Student: The target is an anti-anti-sigma factor from Amycolatopsis: MTALRAIWTTPDPRTLRGALSGDLDQVTGDDLLTELTAQLTPGLDDVRLDCGTLGHCDSYGLSILLMIARRVRASGANLHLDERPPELERLLHQTRTLDFLTARAPAE

The starting nanobody, numbered sequentially along its chain, is: QLQLVESGGGLVQAGGSMRLSCAASGTNNFLSIGWHRQAPGKQRELVAKIVVGFTFYDDSVKGRFTISRDNTKNTVYLQMNSLKVEDTAVYYCAAILSGNIDKQYWGQGTQVTVSS

Here is the predicted structure of the unmutated complex.
């Protein structure tokens, strides 16, 4: 059992960064979605999730990432999944979801 | 082991409709399940898939094709409307299970031929 923690920062006025650690699953995923949604502000260009210390990500975790991508794109920003560990990389490659998750939002 | 069996393919006139079925036997714990196709002389391409309840479509079929799943029958469907000659291909069901993301299962394929 590994609780998910996210440390939110704004490295510049148009970027939101979240450094993730712990597991992304049924126990932790809804809280991450809620926290990220609360951090979204108008005028963000980029939301960067640093996954370098992310642990296990299961199928529920993938569903959360997909919902996050949809919300970030709806706000007009681009989602980035930085420093993806091998387990996450394999999951996104095998499901062919990486392009959707990191697709550029349409120009306004 | 998971086995995927496609059905419903055949010959259809352009503008027509056809429904493909993919019956899955064994487990139903799918991380991803959907359809790919391979036209003569082309690379195999994604058509539509369901990943953890989220649907994805290739741009060339968006608005014309609908993927759906009947969990009670462990079956995935592809409803194809407004068919075009360029939709002619062998259609394959493909799936990944939640417990082993490195193993992708494929059906044997079903031919869809759209005549003008």
């Amino acid at each position: 059992m590994t609780a998910l923690r996210a440390i939110w920062t704004t490295p510049d006025p148009r970027t939101l960064r979240g450094a993730l650690s712990g597991d992304l699953d049924q126990v932790t995923g809804d809280d991450l979605l809620t926290e990220l949604t609360a951090q979204l502000t108008p005028g963000l260009d980029d939301v960067r999730l640093d996954c370098g210390t992310l642990g296990h990500c299961d199928s529920y975790g993938l569903s959360i990432l997909l919902m996050i991508a949809r919300r970030v794109r709806a706000s007009g920003a681009n989602l980035h999944l930085d420093e993806r560990p091998p387990e996450l990389e394999r999951l996104l490659h095998q499901t062919r979801t990486l392009d959707f998750l990191t697709a550029r939002a349409p120009a306004e | 082991q998971l086995q995927l069996v496609e059905s419903g393919g055949g010959l259809v006139q352009a503008g027509g409709s056809m429904r493909l079925s993919c019956a899955a036997s064994g487990t139903n714990n799918f991380l991803s399940i959907g359809w790919h196709r391979q036209a003569p002389g082309k690379q195999r391409e994604l058509v539509a898939k369901i990943v953890v309840g989220f649907t994805f479509y290739d741009d060339s079929v968006k608005g014309r094709f609908t993927i759906s799943r009947d969990n009670t029958k462990n079956t995935v469907y592809l409803q194809m409307n407004s068919l075009k000659v360029e939709d002619t291909a062998v259609y394959y069901c493909a799936a990944i299970l939640s417990g082993n993301i490195d193993k992708q299962y494929w059906g044997q394929g079903t031919q869809v031929t759209v005549s003008s």

Tutor: All the structures and binding outcomes we discuss come from computational prediction, not measurement.

Student: What happens when the binder's leucine 31, in CDR1, is mutated to histidine?

Tutor: It is predicted to weaken binding, so the starting design remains the parent sequence. Neither version has a reliable placement on the target, so contacts cannot explain why.

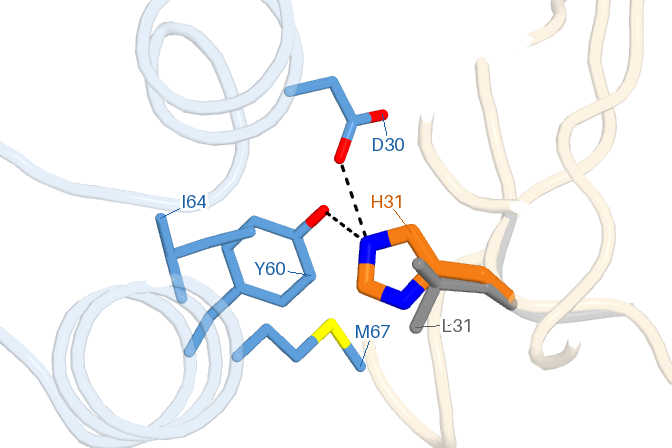
Leucine 31 to histidine, with the old binder laid onto the new pose, the old side chain gray, the new one orange, and target Asp30, Tyr60, Ile64 and Met67 blue. In every panel, a dashed line is a polar contact in that particular model; a bond that most other predictions lack is treated as absent in the text.

Student: What about threonine 55 to proline in CDR2, with serine 98 to aspartate and glutamine 104 to glutamate in CDR3?

Tutor: Together they are expected to enhance affinity, and this variant becomes the parent sequence. The binder now takes a defined position, with Asp98 hydrogen bonding to target Ser59. Pro55 and Glu104 make no consistent contact, but no single mutation can take the credit.

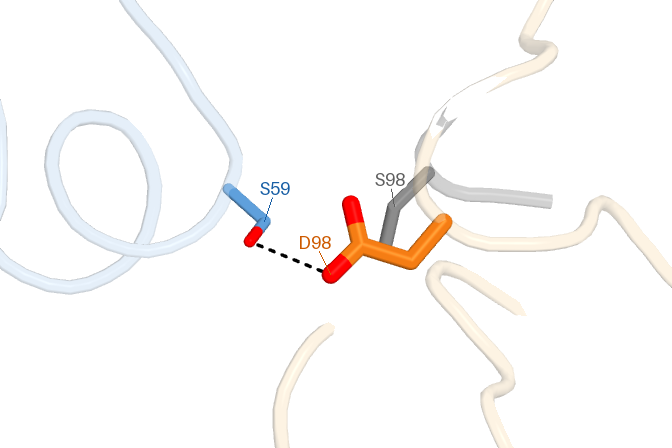
Serine 98 to aspartate, with target Ser59.

Student: And valine 52 to phenylalanine with phenylalanine 56 to isoleucine, both in CDR2?

Tutor: That pair is expected to hurt badly. In the parent sequence, Val52 rests against target Ser59 and Ser63, and Phe56 against target Leu66, Thr97 and Phe100. The variant cannot be placed reliably. A ring at 52 may crowd the helix, though that mutation is not isolated.

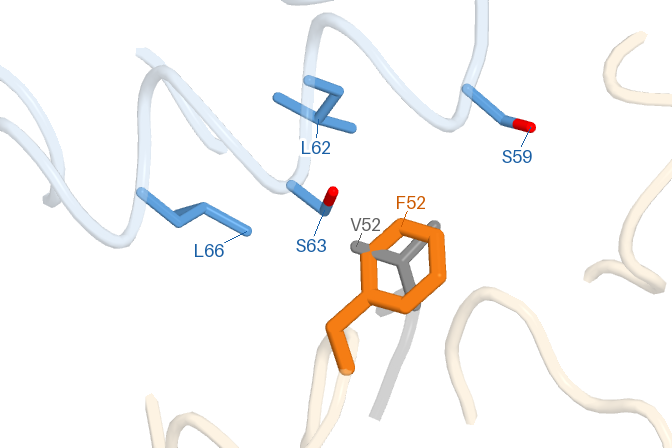
Valine 52 to phenylalanine, with target Ser59, Leu62, Ser63 and Leu66.

Student: How does glutamate 104 to aspartate fare?

Tutor: It is inferior by the score. The side chain shortens and keeps its charge, but neither version steadily touches the target, so the contacts leave this unexplained.

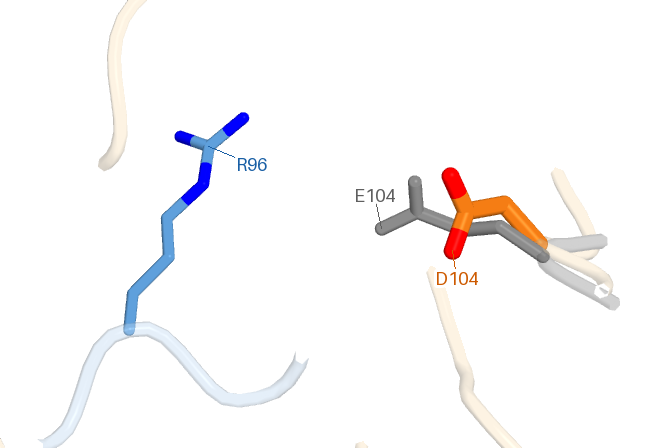
Glutamate 104 to aspartate, with target Arg96.

Student: What of leucine 31 to asparagine plus proline 55 to leucine?

Tutor: They are predicted to weaken binding greatly. Leu31 lies against target Ser59 and Thr95, Pro55 has no lasting contact, and the variant's position becomes uncertain. Losing either nonpolar packing or proline's rigidity could be responsible.

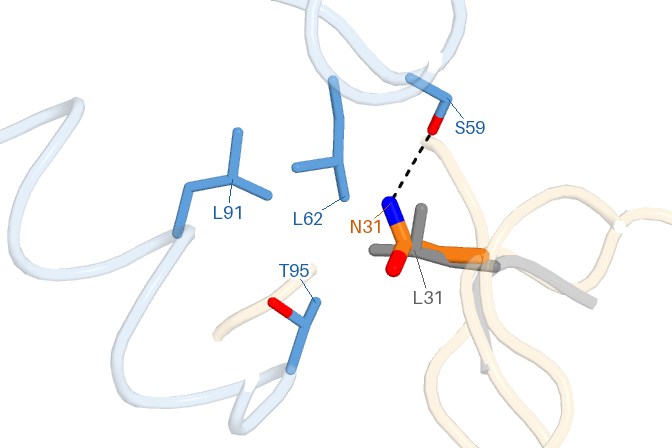
Leucine 31 to asparagine, with target Ser59, Leu62, Leu91 and Thr95.

Student: And lysine 49 to aspartate, in CDR2?

Tutor: This is expected to reduce affinity. Lys49 leans on target Arg96 and hydrogen bonds to the backbone of Thr95 and Arg96, whereas the variant has no dependable placement. Aspartate is short and cannot donate to backbone carbonyls, which probably matters.

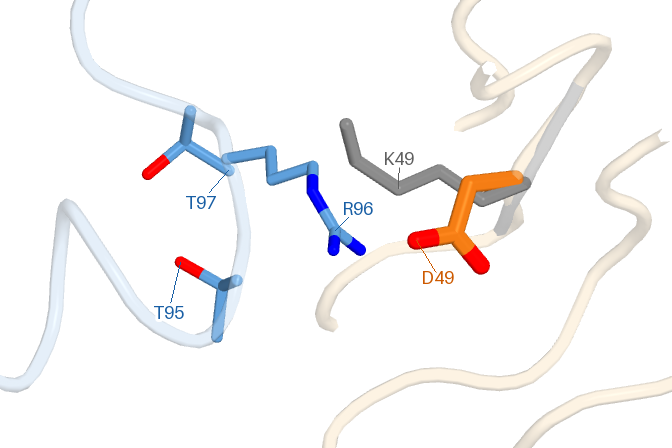
Lysine 49 to aspartate, laid onto the earlier design's pose, with target Thr95, Arg96 and Thr97.

Student: What does phenylalanine 56 to leucine do?

Tutor: It is predicted to strengthen binding and joins the parent sequence. Leu56 keeps target Phe100 but gives up Leu66 and Thr97. Binder Leu46 also reaches Phe100, while Lys49 loses its bond to target Arg96 and Val51 leaves target Thr95. A smaller hydrophobic residue may let the binder settle differently, though the contacts do not clearly explain the gain.

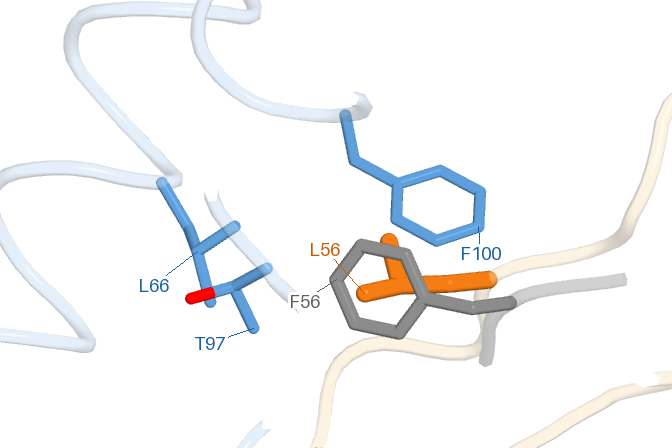
Phenylalanine 56 to leucine, with target Leu66, Thr97 and Phe100.

Student: How about leucine 31 to valine?

Tutor: That is expected to hurt. Leucine sits against target Ser59 and Thr95, while valine only grazes them. Both are nonpolar, so reach seems to count here.

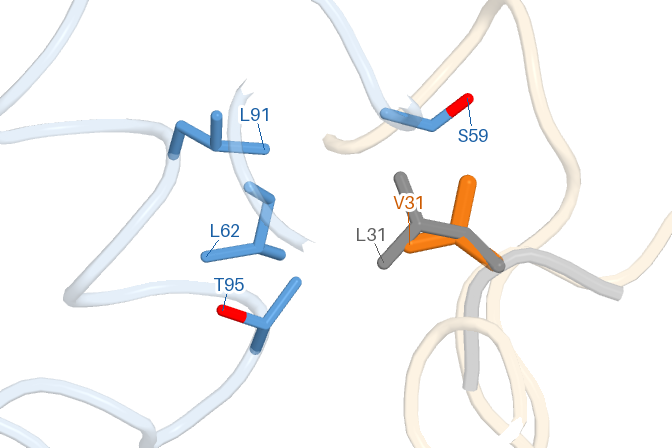
Leucine 31 to valine, with target Ser59, Leu62, Leu91 and Thr95.

Student: Suppose a variant combines lysine 49 to histidine, phenylalanine 54 to tryptophan and leucine 56 to glycine, all in CDR2?

Tutor: It is far inferior by the score. His49 touches target Arg96 without lysine's nearby positive charge, but lacks the backbone bond to Thr95. Trp54 keeps target Leu66, Met67 and Arg70 while losing Ser63, and Gly56 has no side chain to meet target Phe100. Any of these losses could contribute.

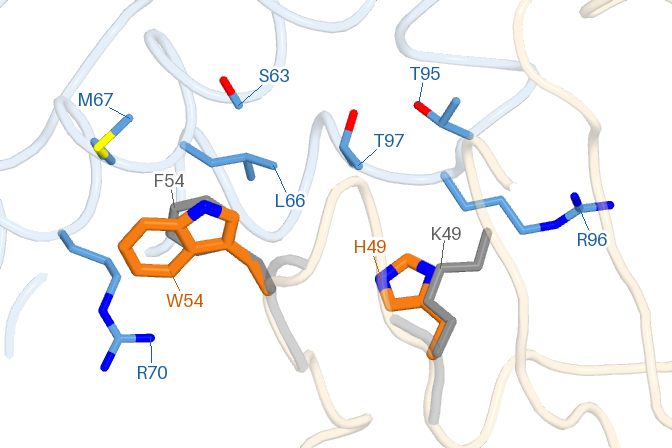
Phenylalanine 54 to tryptophan and lysine 49 to histidine, with target Ser63, Leu66, Met67, Arg70, Thr95 and Arg96.

Student: What about leucine 56 to phenylalanine, isoleucine 96 to leucine in CDR3, and glutamate 104 to aspartate?

Tutor: The combination is expected to reduce affinity sharply. Phe56 regains target Leu66, but binder Leu46 leaves Phe100, and binder residue 96 shifts from target Gln94 to Thr95. In the current parent sequence, Glu104 forms a salt bridge with target Arg96. Asp104 does not, perhaps because it is too short.

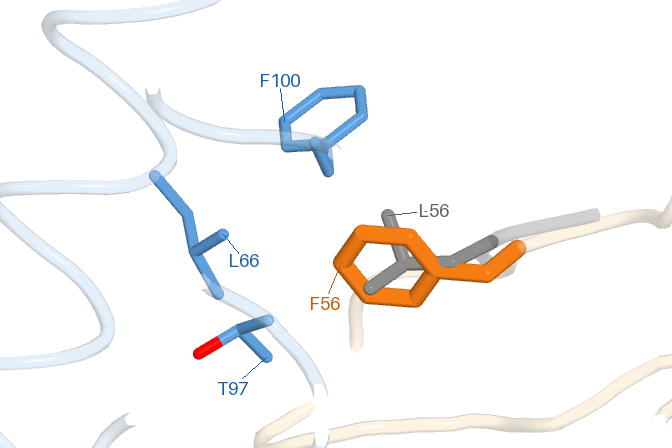
Leucine 56 to phenylalanine, with target Leu66, Thr97 and Phe100.

Student: And isoleucine 96 to alanine alone?

Tutor: Binding is predicted to weaken greatly. Binder Ile96 presses against target Gln94, and alanine loses that contact. The backbone hydrogen bond from binder Ile101 to Gln94 also disappears, suggesting that isoleucine's bulk helps position CDR3.

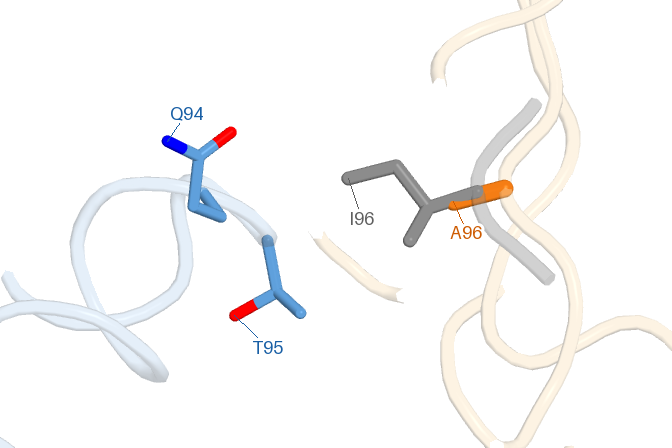
Isoleucine 96 to alanine, with target Gln94 and Thr95.

Student: What happens with leucine 56 to glutamate?

Tutor: It is expected to hurt considerably. Glu56 still touches target Phe100, and binder Lys49 switches its backbone bond from target Thr95 to Arg96. A carboxylate is probably costly to pull out of water and place against a nonpolar ring.

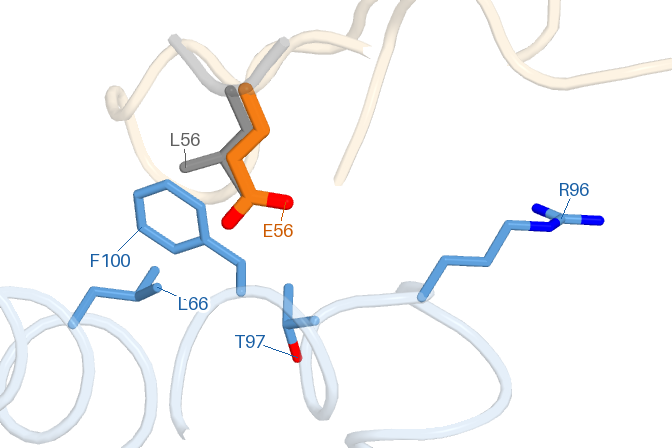
Leucine 56 to glutamate, with target Leu66, Arg96, Thr97 and Phe100.

Student: How do serine 32 to tyrosine, in CDR1, and lysine 49 to arginine fare together?

Tutor: This variant is superior by the score and becomes the parent sequence. Ser32 has no regular partner, whereas Tyr32 lies against target Thr95 and Arg96. Arg49 bonds to the backbone of target Arg96 instead of Thr95, without the close approach of like charges that lysine shows. Binder Val51 regains target Thr95, while Leu46 leaves target Phe100. Either mutation, or both, could supply the gain.

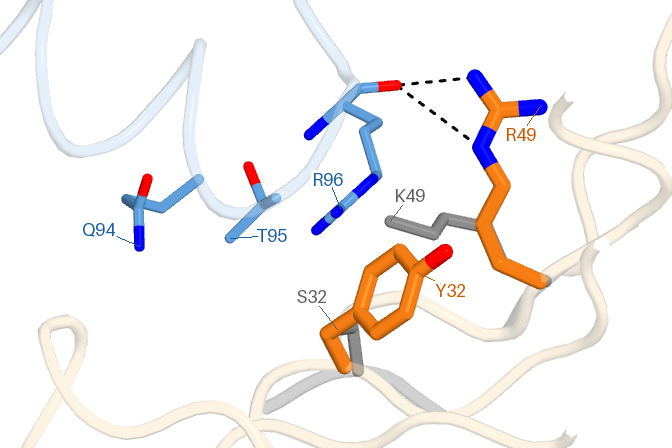
Lysine 49 to arginine and serine 32 to tyrosine, with target Gln94, Thr95 and Arg96.

Student: What about arginine 49 to glutamate?

Tutor: That is expected to reduce affinity. Glu49 only brushes target Thr95 and Arg96, and the backbone bond is gone. An acid might look attractive beside the target's arginine, but this position appears to need a hydrogen bond donor, as aspartate also suggests.

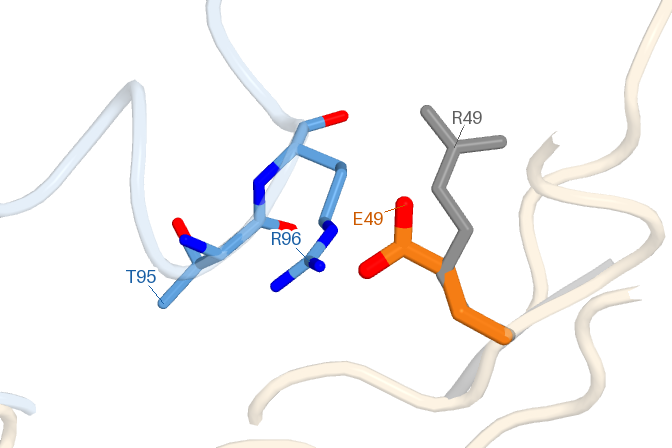
Arginine 49 to glutamate, with target Thr95 and Arg96.

Student: And tyrosine 32 to leucine, arginine 49 to lysine and glutamate 104 to threonine?

Tutor: These are predicted to weaken binding substantially. Lys49 bonds to the backbone of target Thr95 and Arg96, but Leu32 keeps only Thr95, and Thr104 forms no salt bridge. The binder's framework residues His36 and Leu46 also lose target Arg96, and its Ile96 loses target Gln94. Uncovering Arg96 plausibly accounts for much of the drop.

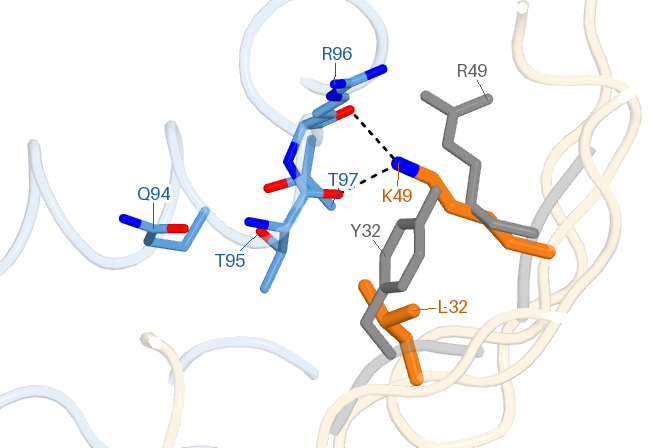
Arginine 49 to lysine and tyrosine 32 to leucine, with target Gln94, Thr95, Arg96 and Thr97.

Student: What of tyrosine 32 to tryptophan, with aspartate 98 to glutamate and aspartate 102 to isoleucine in CDR3?

Tutor: By the score, that variant is far inferior. In the parent sequence, Tyr32 covers target Thr95 and Arg96, Asp98 bonds to target Ser59, and Asp102 forms a salt bridge with target Arg90. The variant has no trustworthy placement. Added bulk or the missing charge could be the cause.

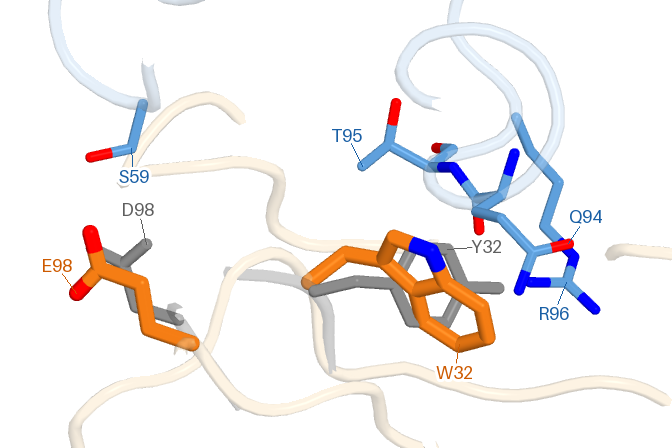
Tyrosine 32 to tryptophan and aspartate 98 to glutamate, laid onto the earlier design's pose, with target Ser59, Gln94, Thr95 and Arg96.

Student: How does isoleucine 96 to aspartate do?

Tutor: It is expected to reduce affinity greatly. Asp96 loses isoleucine's contact with target Gln94, and binder Tyr32 and His36 leave target Arg96. Arg49 moves its backbone bond from target Arg96 to Gln94, while Val51 picks up target Leu62. As with alanine, removing isoleucine seems to unsettle neighbouring contacts.

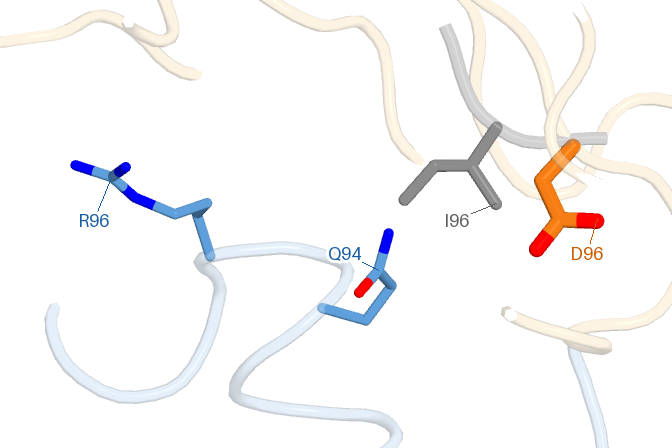
Isoleucine 96 to aspartate, with target Gln94 and Arg96.

Student: Which design is best overall?

Tutor: The one carrying serine 32 to tyrosine, lysine 49 to arginine, threonine 55 to proline, phenylalanine 56 to leucine, serine 98 to aspartate and glutamine 104 to glutamate. It is far superior to the start by the score, and its interface is confidently modelled.

Its sequence is: QLQLVESGGGLVQAGGSMRLSCAASGTNNFLYIGWHRQAPGKQRELVARIVVGFPLYDDSVKGRFTISRDNTKNTVYLQMNSLKVEDTAVYYCAAILDGNIDKEYWGQGTQVTVSS

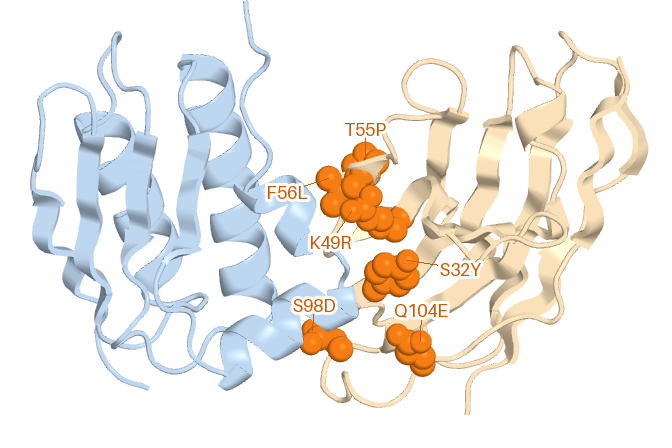
The whole final complex, with the target pale blue, the binder pale orange and side chains that differ from the start as orange spheres.

Student: So what does this target want from a binder?

Tutor: The predictions favor surrounding target Gln94, Thr95 and Arg96. The binder does this with tyrosine at 32, a long hydrogen bond donor at 49, isoleucine at 96 and glutamate at 104, supported by His36, Leu46, Val51 and Ile101.

Along the target helix from Ser59 to Arg70, the favored design offers nonpolar Leu31, Val52 and Phe54, plus a hydrogen bond from Asp98. Elsewhere, Leu56 meets target Phe100 and Asp102 pairs with target Arg90.

The evidence is clearest at binder positions changed singly. There the predictions favor keeping leucine at 31 and 56, and avoiding acids at 49, 56 and 96, alanine at 96, and the shorter aspartate at 104.